The surface this binder covers is a largely helical face of an ArnR1-like winged helix-turn-helix domain-containing protein from Nitrososphaerota. It runs from a charged, polar patch to a stretch rich in phenylalanines. The binder is a helical minibinder of 89 residues.

Target sequence: MEGGLKMPNNNRTHISIIADILDTARQYSYEGYDEGAPVTHLIRKANVPHRRLSSIVSELKAYGLLSEAPDSKYRISEKGMEFLNSYNQFKGFAESFGLKV

Starting binder: QESEEEEEREELMEELMQLMKKAKKVYRLMKKQNKGNPNSPRFLRQKKQFMKFLRIMQEIIAGMQPNNPDPDLEAILAMVSALIAEISQ

Predicted complex (target, then binder):
Amino acid sequence: MEGGLKMPNNNRTHISIIADILDTARQYSYEGYDEGAPVTHLIRKANVPHRRLSSIVSELKAYGLLSEAPDSKYRISEKGMEFLNSYNQFKGFAESFGLKV
Amino acid sequence: QESEEEEEREELMEELMQLMKKAKKVYRLMKKQNKGNPNSPRFLRQKKQFMKFLRIMQEIIAGMQPNNPDPDLEAILAMVSALIAEISQ
């Protein structure tokens, strides 16, 4: 993994891509879509090739952060919500000390 | 494909390691900012938020365990657990 040089979004870590995916899935929960986020919206928001998105989603399902719904849609789990919220809080806290996360 | 999933897993492990190294540094800076005063209202609030983050990370990392031990995952889990123990003193 070359990591960061000359790539679109080259300041994005794998964890930050995960956070974007989870946040997108969360937005569909808030808007009353109990059906989940369509994979096409995850691809657009994550800004990664479909094949890479598929690998990341498989990983998130295995860790229990996402769950699959019908029609290739994905819902954020309670554990995924906890991760997303705590990661964002830690990121902001670390930045208050001048540490980039 | 299996190779791509392994790459994503390896990238995540490296980033979790770096995240936990940053977490250790944040705790050291917290203690320094509060001049070692364990009863500072700011320090107590920071510890509570930080502990919540660490417990969630510990749970997630523990759930990632494969059939065979992964040295990087074991090291990350040990760092999280040691930091939780230190803060809980």

Every structure and every effect on binding described here is computed, not measured. All substitutions are in the binder, and each round starts from the best design so far.

## Round 1: position 19

Would one anticipate weaker binding from Leu19Lys?

Result: Yes, far weaker binding is predicted. Leu19, in the binder's first helix, lies against target Phe90, whereas the lysine variant cannot be reliably placed on the target. Burying a charge against an aromatic surface is probably too costly. Leucine stays.

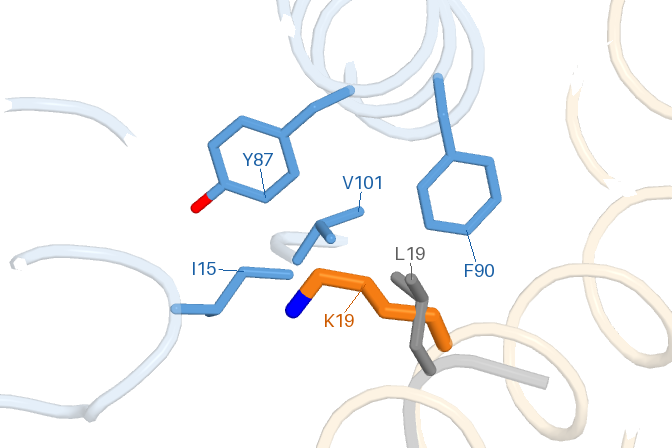
Leu19Lys near target Ile15, Tyr87, Phe90 and Val101, with the old side chain gray, the new one orange and target residues blue. Throughout, dashed lines are the polar contacts of just the one model drawn; the description keeps to bonds found in a majority of the models.

## Round 2: positions 1 and 33

Is Gln1Tyr + Gln33Tyr expected to increase binding, decrease it or leave it unchanged?

Result: A large decrease is predicted. Gln1 has no lasting contact, while Gln33 rests on target Phe97. With both tyrosines, no dependable binding arrangement emerges. A ring at 33 might crowd Phe97, but the two effects cannot be separated. Neither is kept.

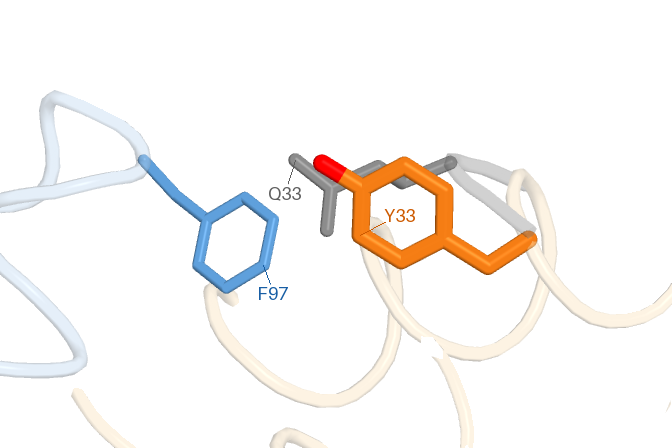
Gln33Tyr beside target Phe97, with the variant overlaid on the earlier pose.

## Round 3: positions 4 and 13

What should we predict for complex formation with Glu4Asp + Met13Gly?

Result: It is predicted to be about the same. Glu4 forms a salt bridge with target Arg51, which the shorter aspartate only grazes. Glycine gives up Met13's faint touch on target Tyr63, and binder Glu59 gains contact with target Lys79. Neither lost contact seems essential here. The design stays unchanged.

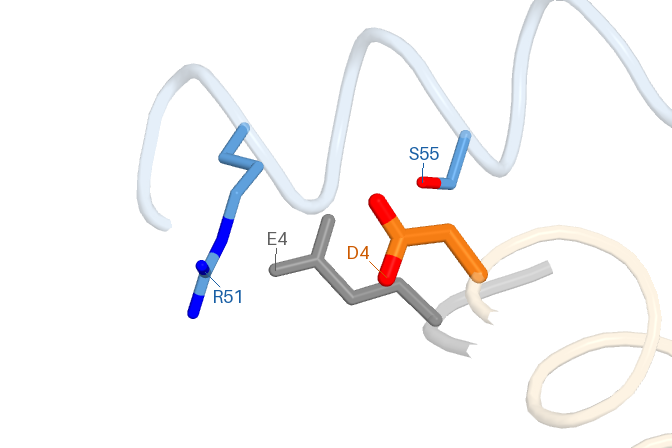
Glu4Asp near target Arg51 and Ser55.

## Round 4: position 53

Would ordering Phe53Tyr give us a better predicted binder?

Result: No, a far worse one is predicted. Phe53, in the second helix, nestles against target Ser86, Tyr87 and Phe90. Tyrosine adds only a hydroxyl, yet the modelled complex becomes unreliable. The site may have neither room nor a partner for that polar group, and phenylalanine stays.

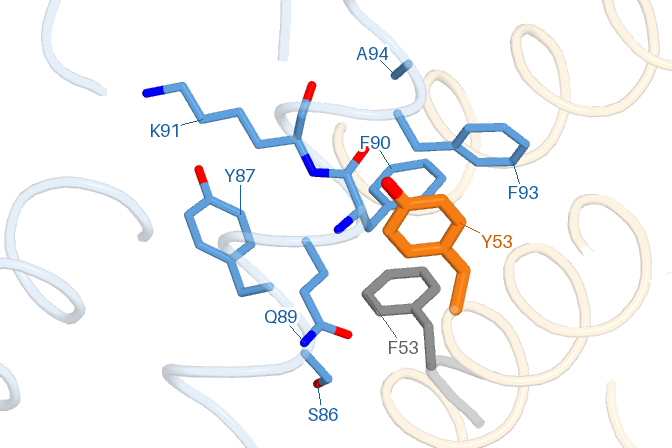
Phe53Tyr, overlaid on the earlier pose, near target Ser86, Tyr87, Phe90 and Phe93.

## Round 5: positions 4 and 22

Going by the predictions, would we regret ordering Glu4Lys + Lys22Gly?

Result: Probably, as binding is predicted to weaken. Lys4 turns the salt bridge with target Arg51 into a meeting of positive charges. Gly22 loses the hydrogen bond from Lys22 to the backbone of target Lys100, and binder Glu15 loses its packing against target Ile15. Either substitution could be responsible, and both are dropped.

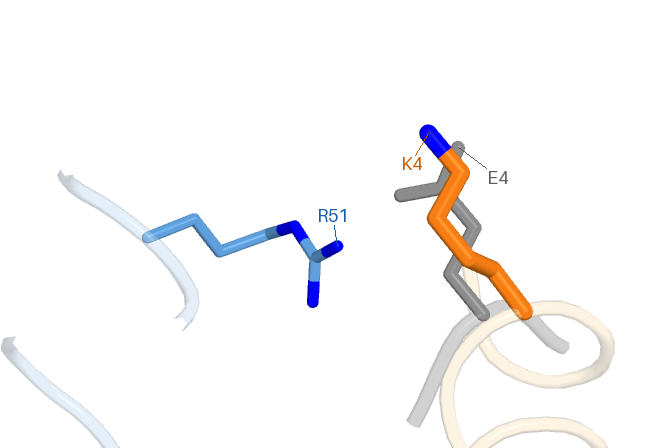
Glu4Lys beside target Arg51, with the old binder overlaid on the new pose.

## Round 6: positions 5 and 33

Would one expect the Glu5Leu + Gln33Val variant to bind less well?

Result: No, comparable binding is expected. Leu5 settles against target Ser55, which Glu5 only brushes, while Val33 keeps just a trace of the contact with target Phe97. The changes may cancel, or both may matter little. Neither is carried forward.

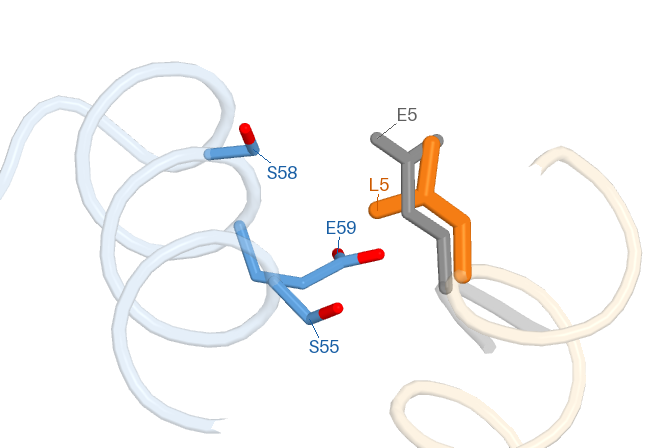
Glu5Leu near target Ser55, Ser58 and Glu59.

## Round 7: position 60

Does Ile60Arg raise, lower or preserve predicted binding?

Result: It lowers predicted binding. Ile60 sits against target Leu65 and Phe83. Arginine instead finds a salt bridge with target Glu59 and hydrogen bonds with target His14 and Tyr63, while binder Ile56 loses target Glu82. The new polar contacts apparently do not repay the lost hydrophobic packing, so isoleucine stays.

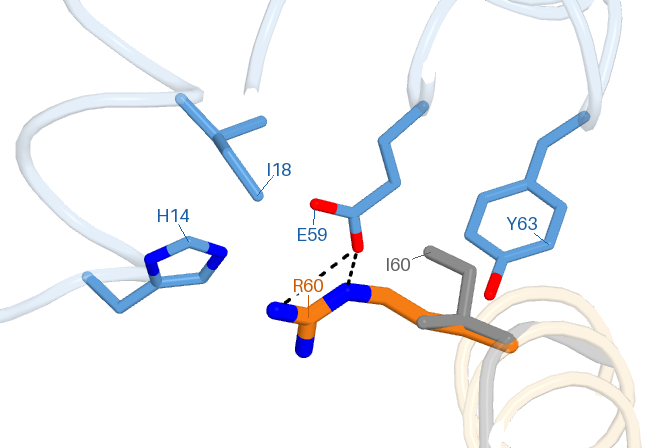
Ile60Arg near target His14, Ile18, Glu59 and Tyr63, with the old binder overlaid on the new pose.

## Round 8: position 56

What is the forecast for complex formation with Ile56Tyr?

Result: Complex formation is predicted to be favored. Binder Ile56 touches target Glu82. Tyrosine spreads across target Lys79, Glu82 and Phe83 and hydrogen bonds to Glu82, so a ring with a polar tip seems to suit this mixed surface. Binder Gln49, Met57 and Ile60 also gain contacts, although the first helix loses some with target His14 and Arg51. This becomes the best design so far.

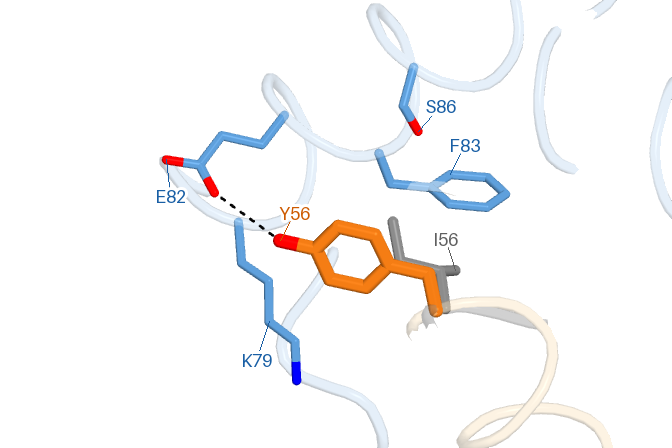
Ile56Tyr near target Lys79, Glu82, Phe83 and Ser86, with the old binder overlaid on the new pose.

## Round 9: position 8

Should we expect a better binder from ordering Glu8Asn?

Result: No, a worse one is expected. Glu8 now only skims target Arg51, and asparagine holds no contact. Binder Gln49 also loses target Gln89, and Tyr56 loses target Lys79. Removing a negative charge near the target's arginines may matter, though so faint a contact explains little. Glutamate stays.

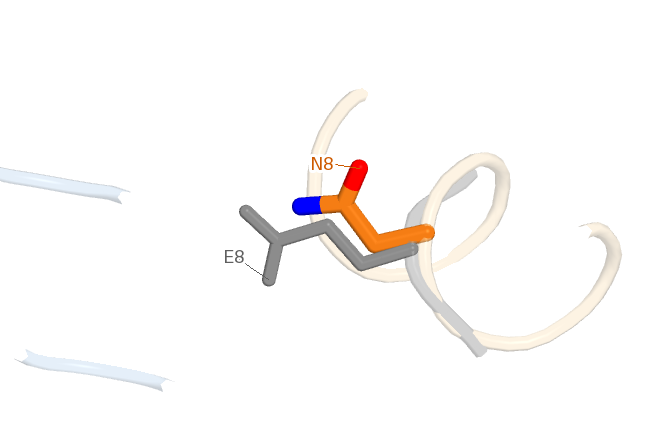
Glu8Asn, with the old binder overlaid on the new pose and no target residue close enough to draw.

## Round 10: position 64

Is Met64Leu an order the predictions would make us regret?

Result: Probably, since predicted binding falls. Met64, late in the second helix, lightly touches target Glu59 and Tyr63. Leucine sits more fully against Tyr63, so the contacts do not explain the decline. Methionine is retained.

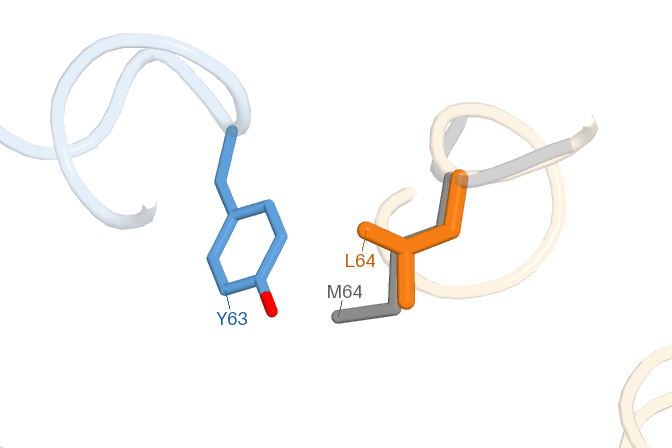
Met64Leu beside target Tyr63, with the old binder overlaid on the new pose.

## Round 11: position 25

Would one anticipate a loss of binding with Lys25Gln?

Result: No, similar binding is anticipated. Both side chains lie against target Leu99, which suggests that this contact relies on their carbon stems more than on charge. With nothing gained, lysine stays.

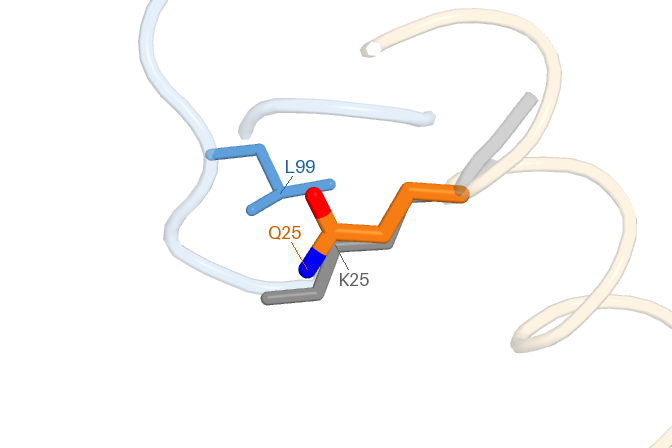
Lys25Gln beside target Leu99.

## Round 12: position 33

How would we classify predicted binding after Gln33Glu: increased, decreased or unchanged?

Result: Essentially unchanged in the prediction. Gln33 now just brushes target Phe93 and Phe97. Glutamate leans on Phe97, while binder Val26 loses Phe93. This edge position seems able to accept a charge, but the substitution is not kept.

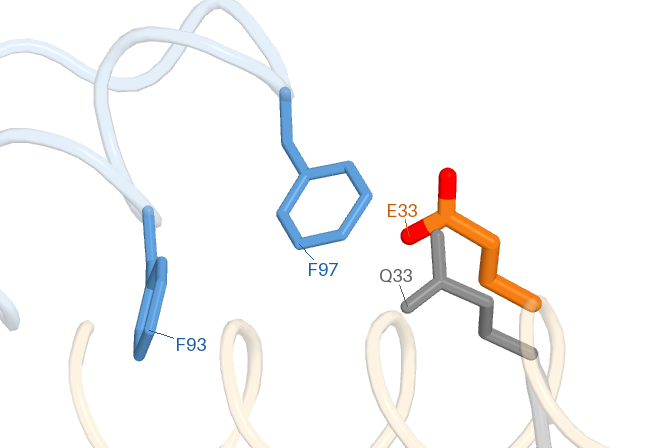
Gln33Glu near target Phe93 and Phe97.

## Round 13: position 53

What outcome would we predict for the complex with Phe53Ile?

Result: Its formation is predicted to be strongly disfavored. Phe53 now contacts target Phe83, Ser86, Tyr87 and Phe90, and the isoleucine variant finds no convincing placement. Being hydrophobic is apparently not enough, as a short, branched side chain may lack the reach or shape. The substitution is dropped.

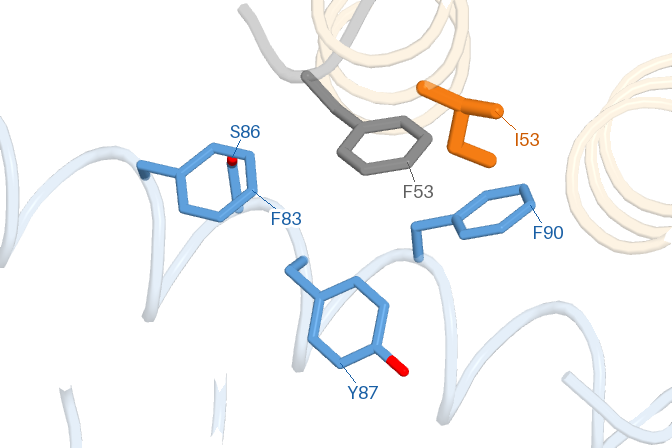
Phe53Ile, overlaid on the earlier pose, near target Phe83, Ser86, Tyr87 and Phe90.

## Round 14: positions 53 and 66

Would ordering Phe53Met + Pro66Glu be expected to improve our binder?

Result: Yes, a better binder is predicted. The pose shifts, and Met53 meets target Gln89, Phe90 and Phe93. Binder Glu4, Glu5 and Glu8 gain contacts with target Arg51, Ser55 and His14, respectively, while Tyr56 lets go of target Lys79.

Position 66 has no stable contact with either side chain. Flexible methionine may fit where tyrosine and isoleucine do not, or removing proline may relax the second helix. Neither can take the credit alone, and the pair joins Tyr56 in the best design so far.

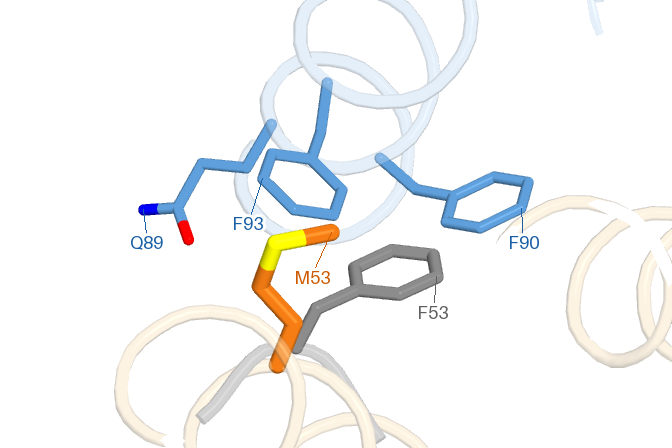
Phe53Met near target Gln89, Phe90 and Phe93, with the old binder overlaid on the new pose.

## Round 15: position 56

Would the predictions give us cause to regret Tyr56Lys?

Result: Very likely, as predicted binding drops sharply. In the shifted pose Tyr56 only grazes target Ser86, yet the lysine variant has no trustworthy placement. That light contact does not account for so large an effect. Tyrosine stays.

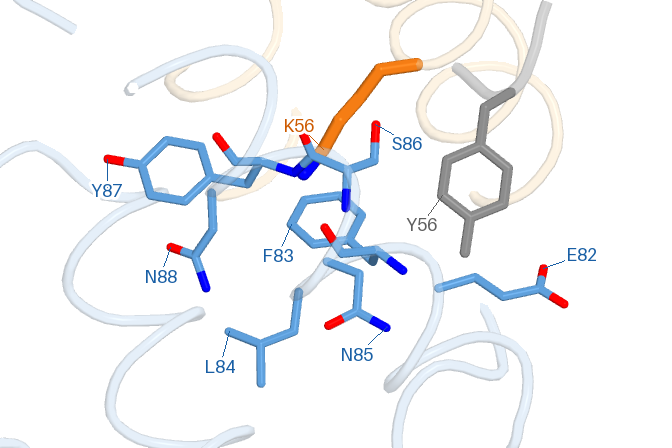
Tyr56Lys, overlaid on the earlier pose, near target Glu82, Phe83, Ser86 and Tyr87.

## Round 16: position 49

Should we anticipate that Gln49Arg binds less well?

Result: No, comparable binding is anticipated. Either side chain rests on target Phe93. Elsewhere, binder Arg9, Glu11 and Leu16 gain contacts while Leu12 loses some, which may amount to an even trade. Glutamine stays.

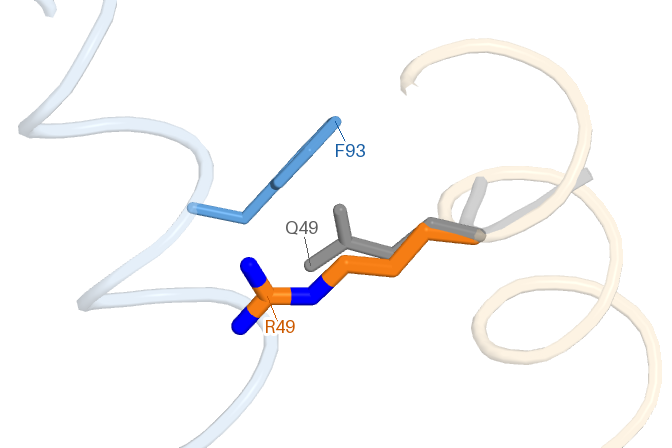
Gln49Arg beside target Phe93.

## Round 17: positions 64 and 67

Is predicted binding higher, lower or the same with Met64Leu + Asn67Gly?

Result: The prediction is much lower. Met64 now spans target Tyr63 and Phe83, whereas leucine reaches only Tyr63. Glycine loses Asn67's contact with Tyr63 and may loosen the helix, and binder Met13 also loses that ring. Leucine alone is unfavorable in the earlier pose, but its share here is uncertain. Both are dropped.

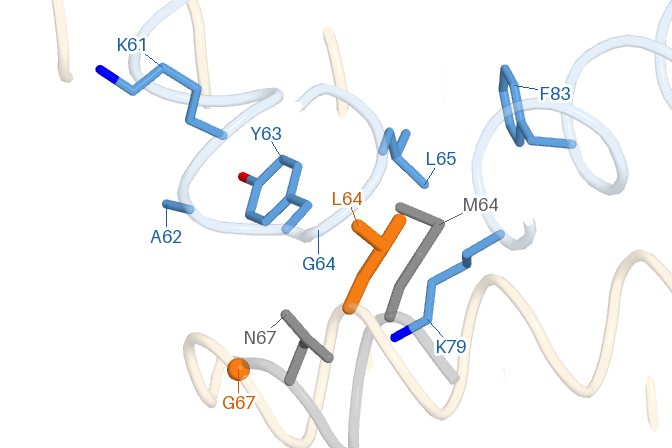
Met64Leu + Asn67Gly near target Ala62, Tyr63, Leu65 and Phe83.

## Round 18: positions 8 and 26

How is complex formation predicted to respond to Glu8Ser + Val26Phe?

Result: It is predicted to be strongly disfavored. Glu8 now hydrogen bonds to target His14 and forms a salt bridge with target Arg52. Val26 fits among target Phe90, Phe93, Ala94 and Phe97. The variant adopts a different pose in which neither position holds a contact. Serine may be too short, phenylalanine too bulky, or both. Neither is kept.

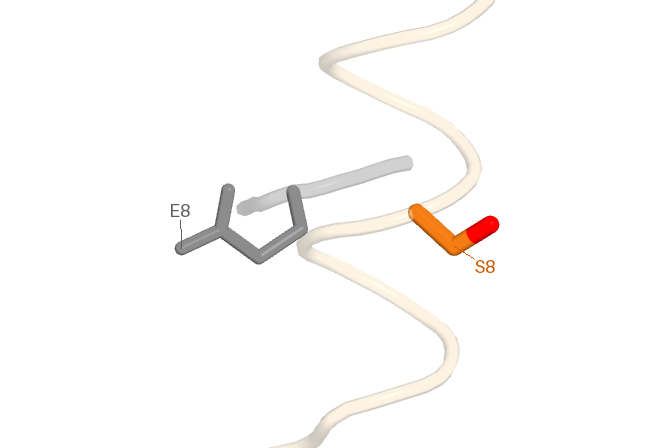
Glu8Ser, with the old binder overlaid on the new pose and no target residue near enough to draw.

## Round 19: position 13

Would an order for Met13Ile bring us a better predicted binder?

Result: No, a far worse one is predicted. Met13 lies against target Tyr63, which isoleucine scarcely reaches, and binder Asp70 loses its hydrogen bond to the same residue. Glycine is tolerated here in round 3, alongside Glu4Asp, so methionine's reach may matter only in the shifted pose. Methionine stays.

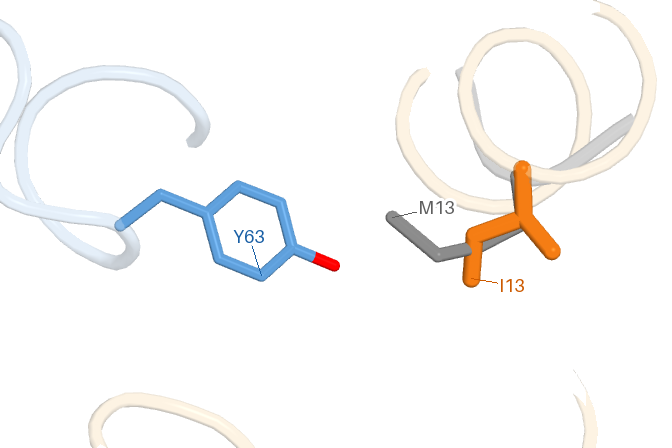
Met13Ile beside target Tyr63.

## The overall best design

The best design comes from round 14 and carries Phe53Met + Ile56Tyr + Pro66Glu. It is predicted to bind far better than the starting design, with a confidently modelled interface.

Final binder: QESEEEEEREELMEELMQLMKKAKKVYRLMKKQNKGNPNSPRFLRQKKQFMKMLRYMQEIIAGMQENNPDPDLEAILAMVSALIAEISQ

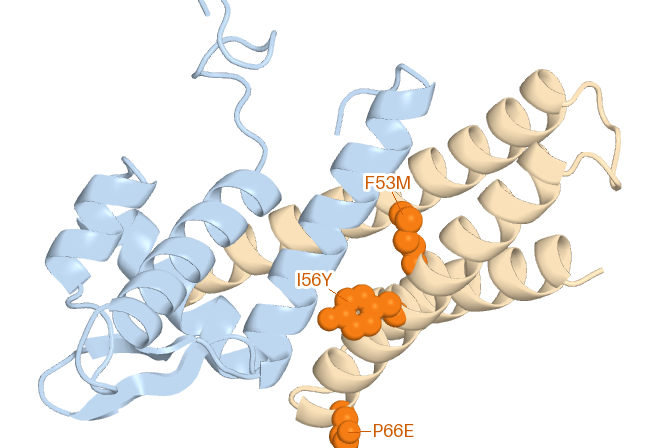
The final complex, with the target pale blue, the binder pale orange and side chains that differ from the start as orange spheres.

## What this target wants

The predictions favor hydrophobic cover for target Phe90, Phe93 and Phe97, supplied by binder Leu19, Ala23, Val26, Leu29, Met30, Phe50, Met53 and Met57. Position 53 does well with phenylalanine, or with methionine alongside Glu66. Around target Tyr63 and Phe83, they favor methionines at 13 and 64 and isoleucine at 60. Tyrosine is favored at 56, although its final contact is slight.

At the polar end, the favored design sets binder Glu4, Glu8 and Glu11 against target Arg51, Arg52 and His14, while binder Glu15 hydrogen bonds to the target backbone. Positions 25, 33 and 49 tolerate the polar swaps tried.

The predictions argue against positive charges at 19, 56 and 60, tyrosine or isoleucine at 53, asparagine at 8, isoleucine at 13 and leucine at 64.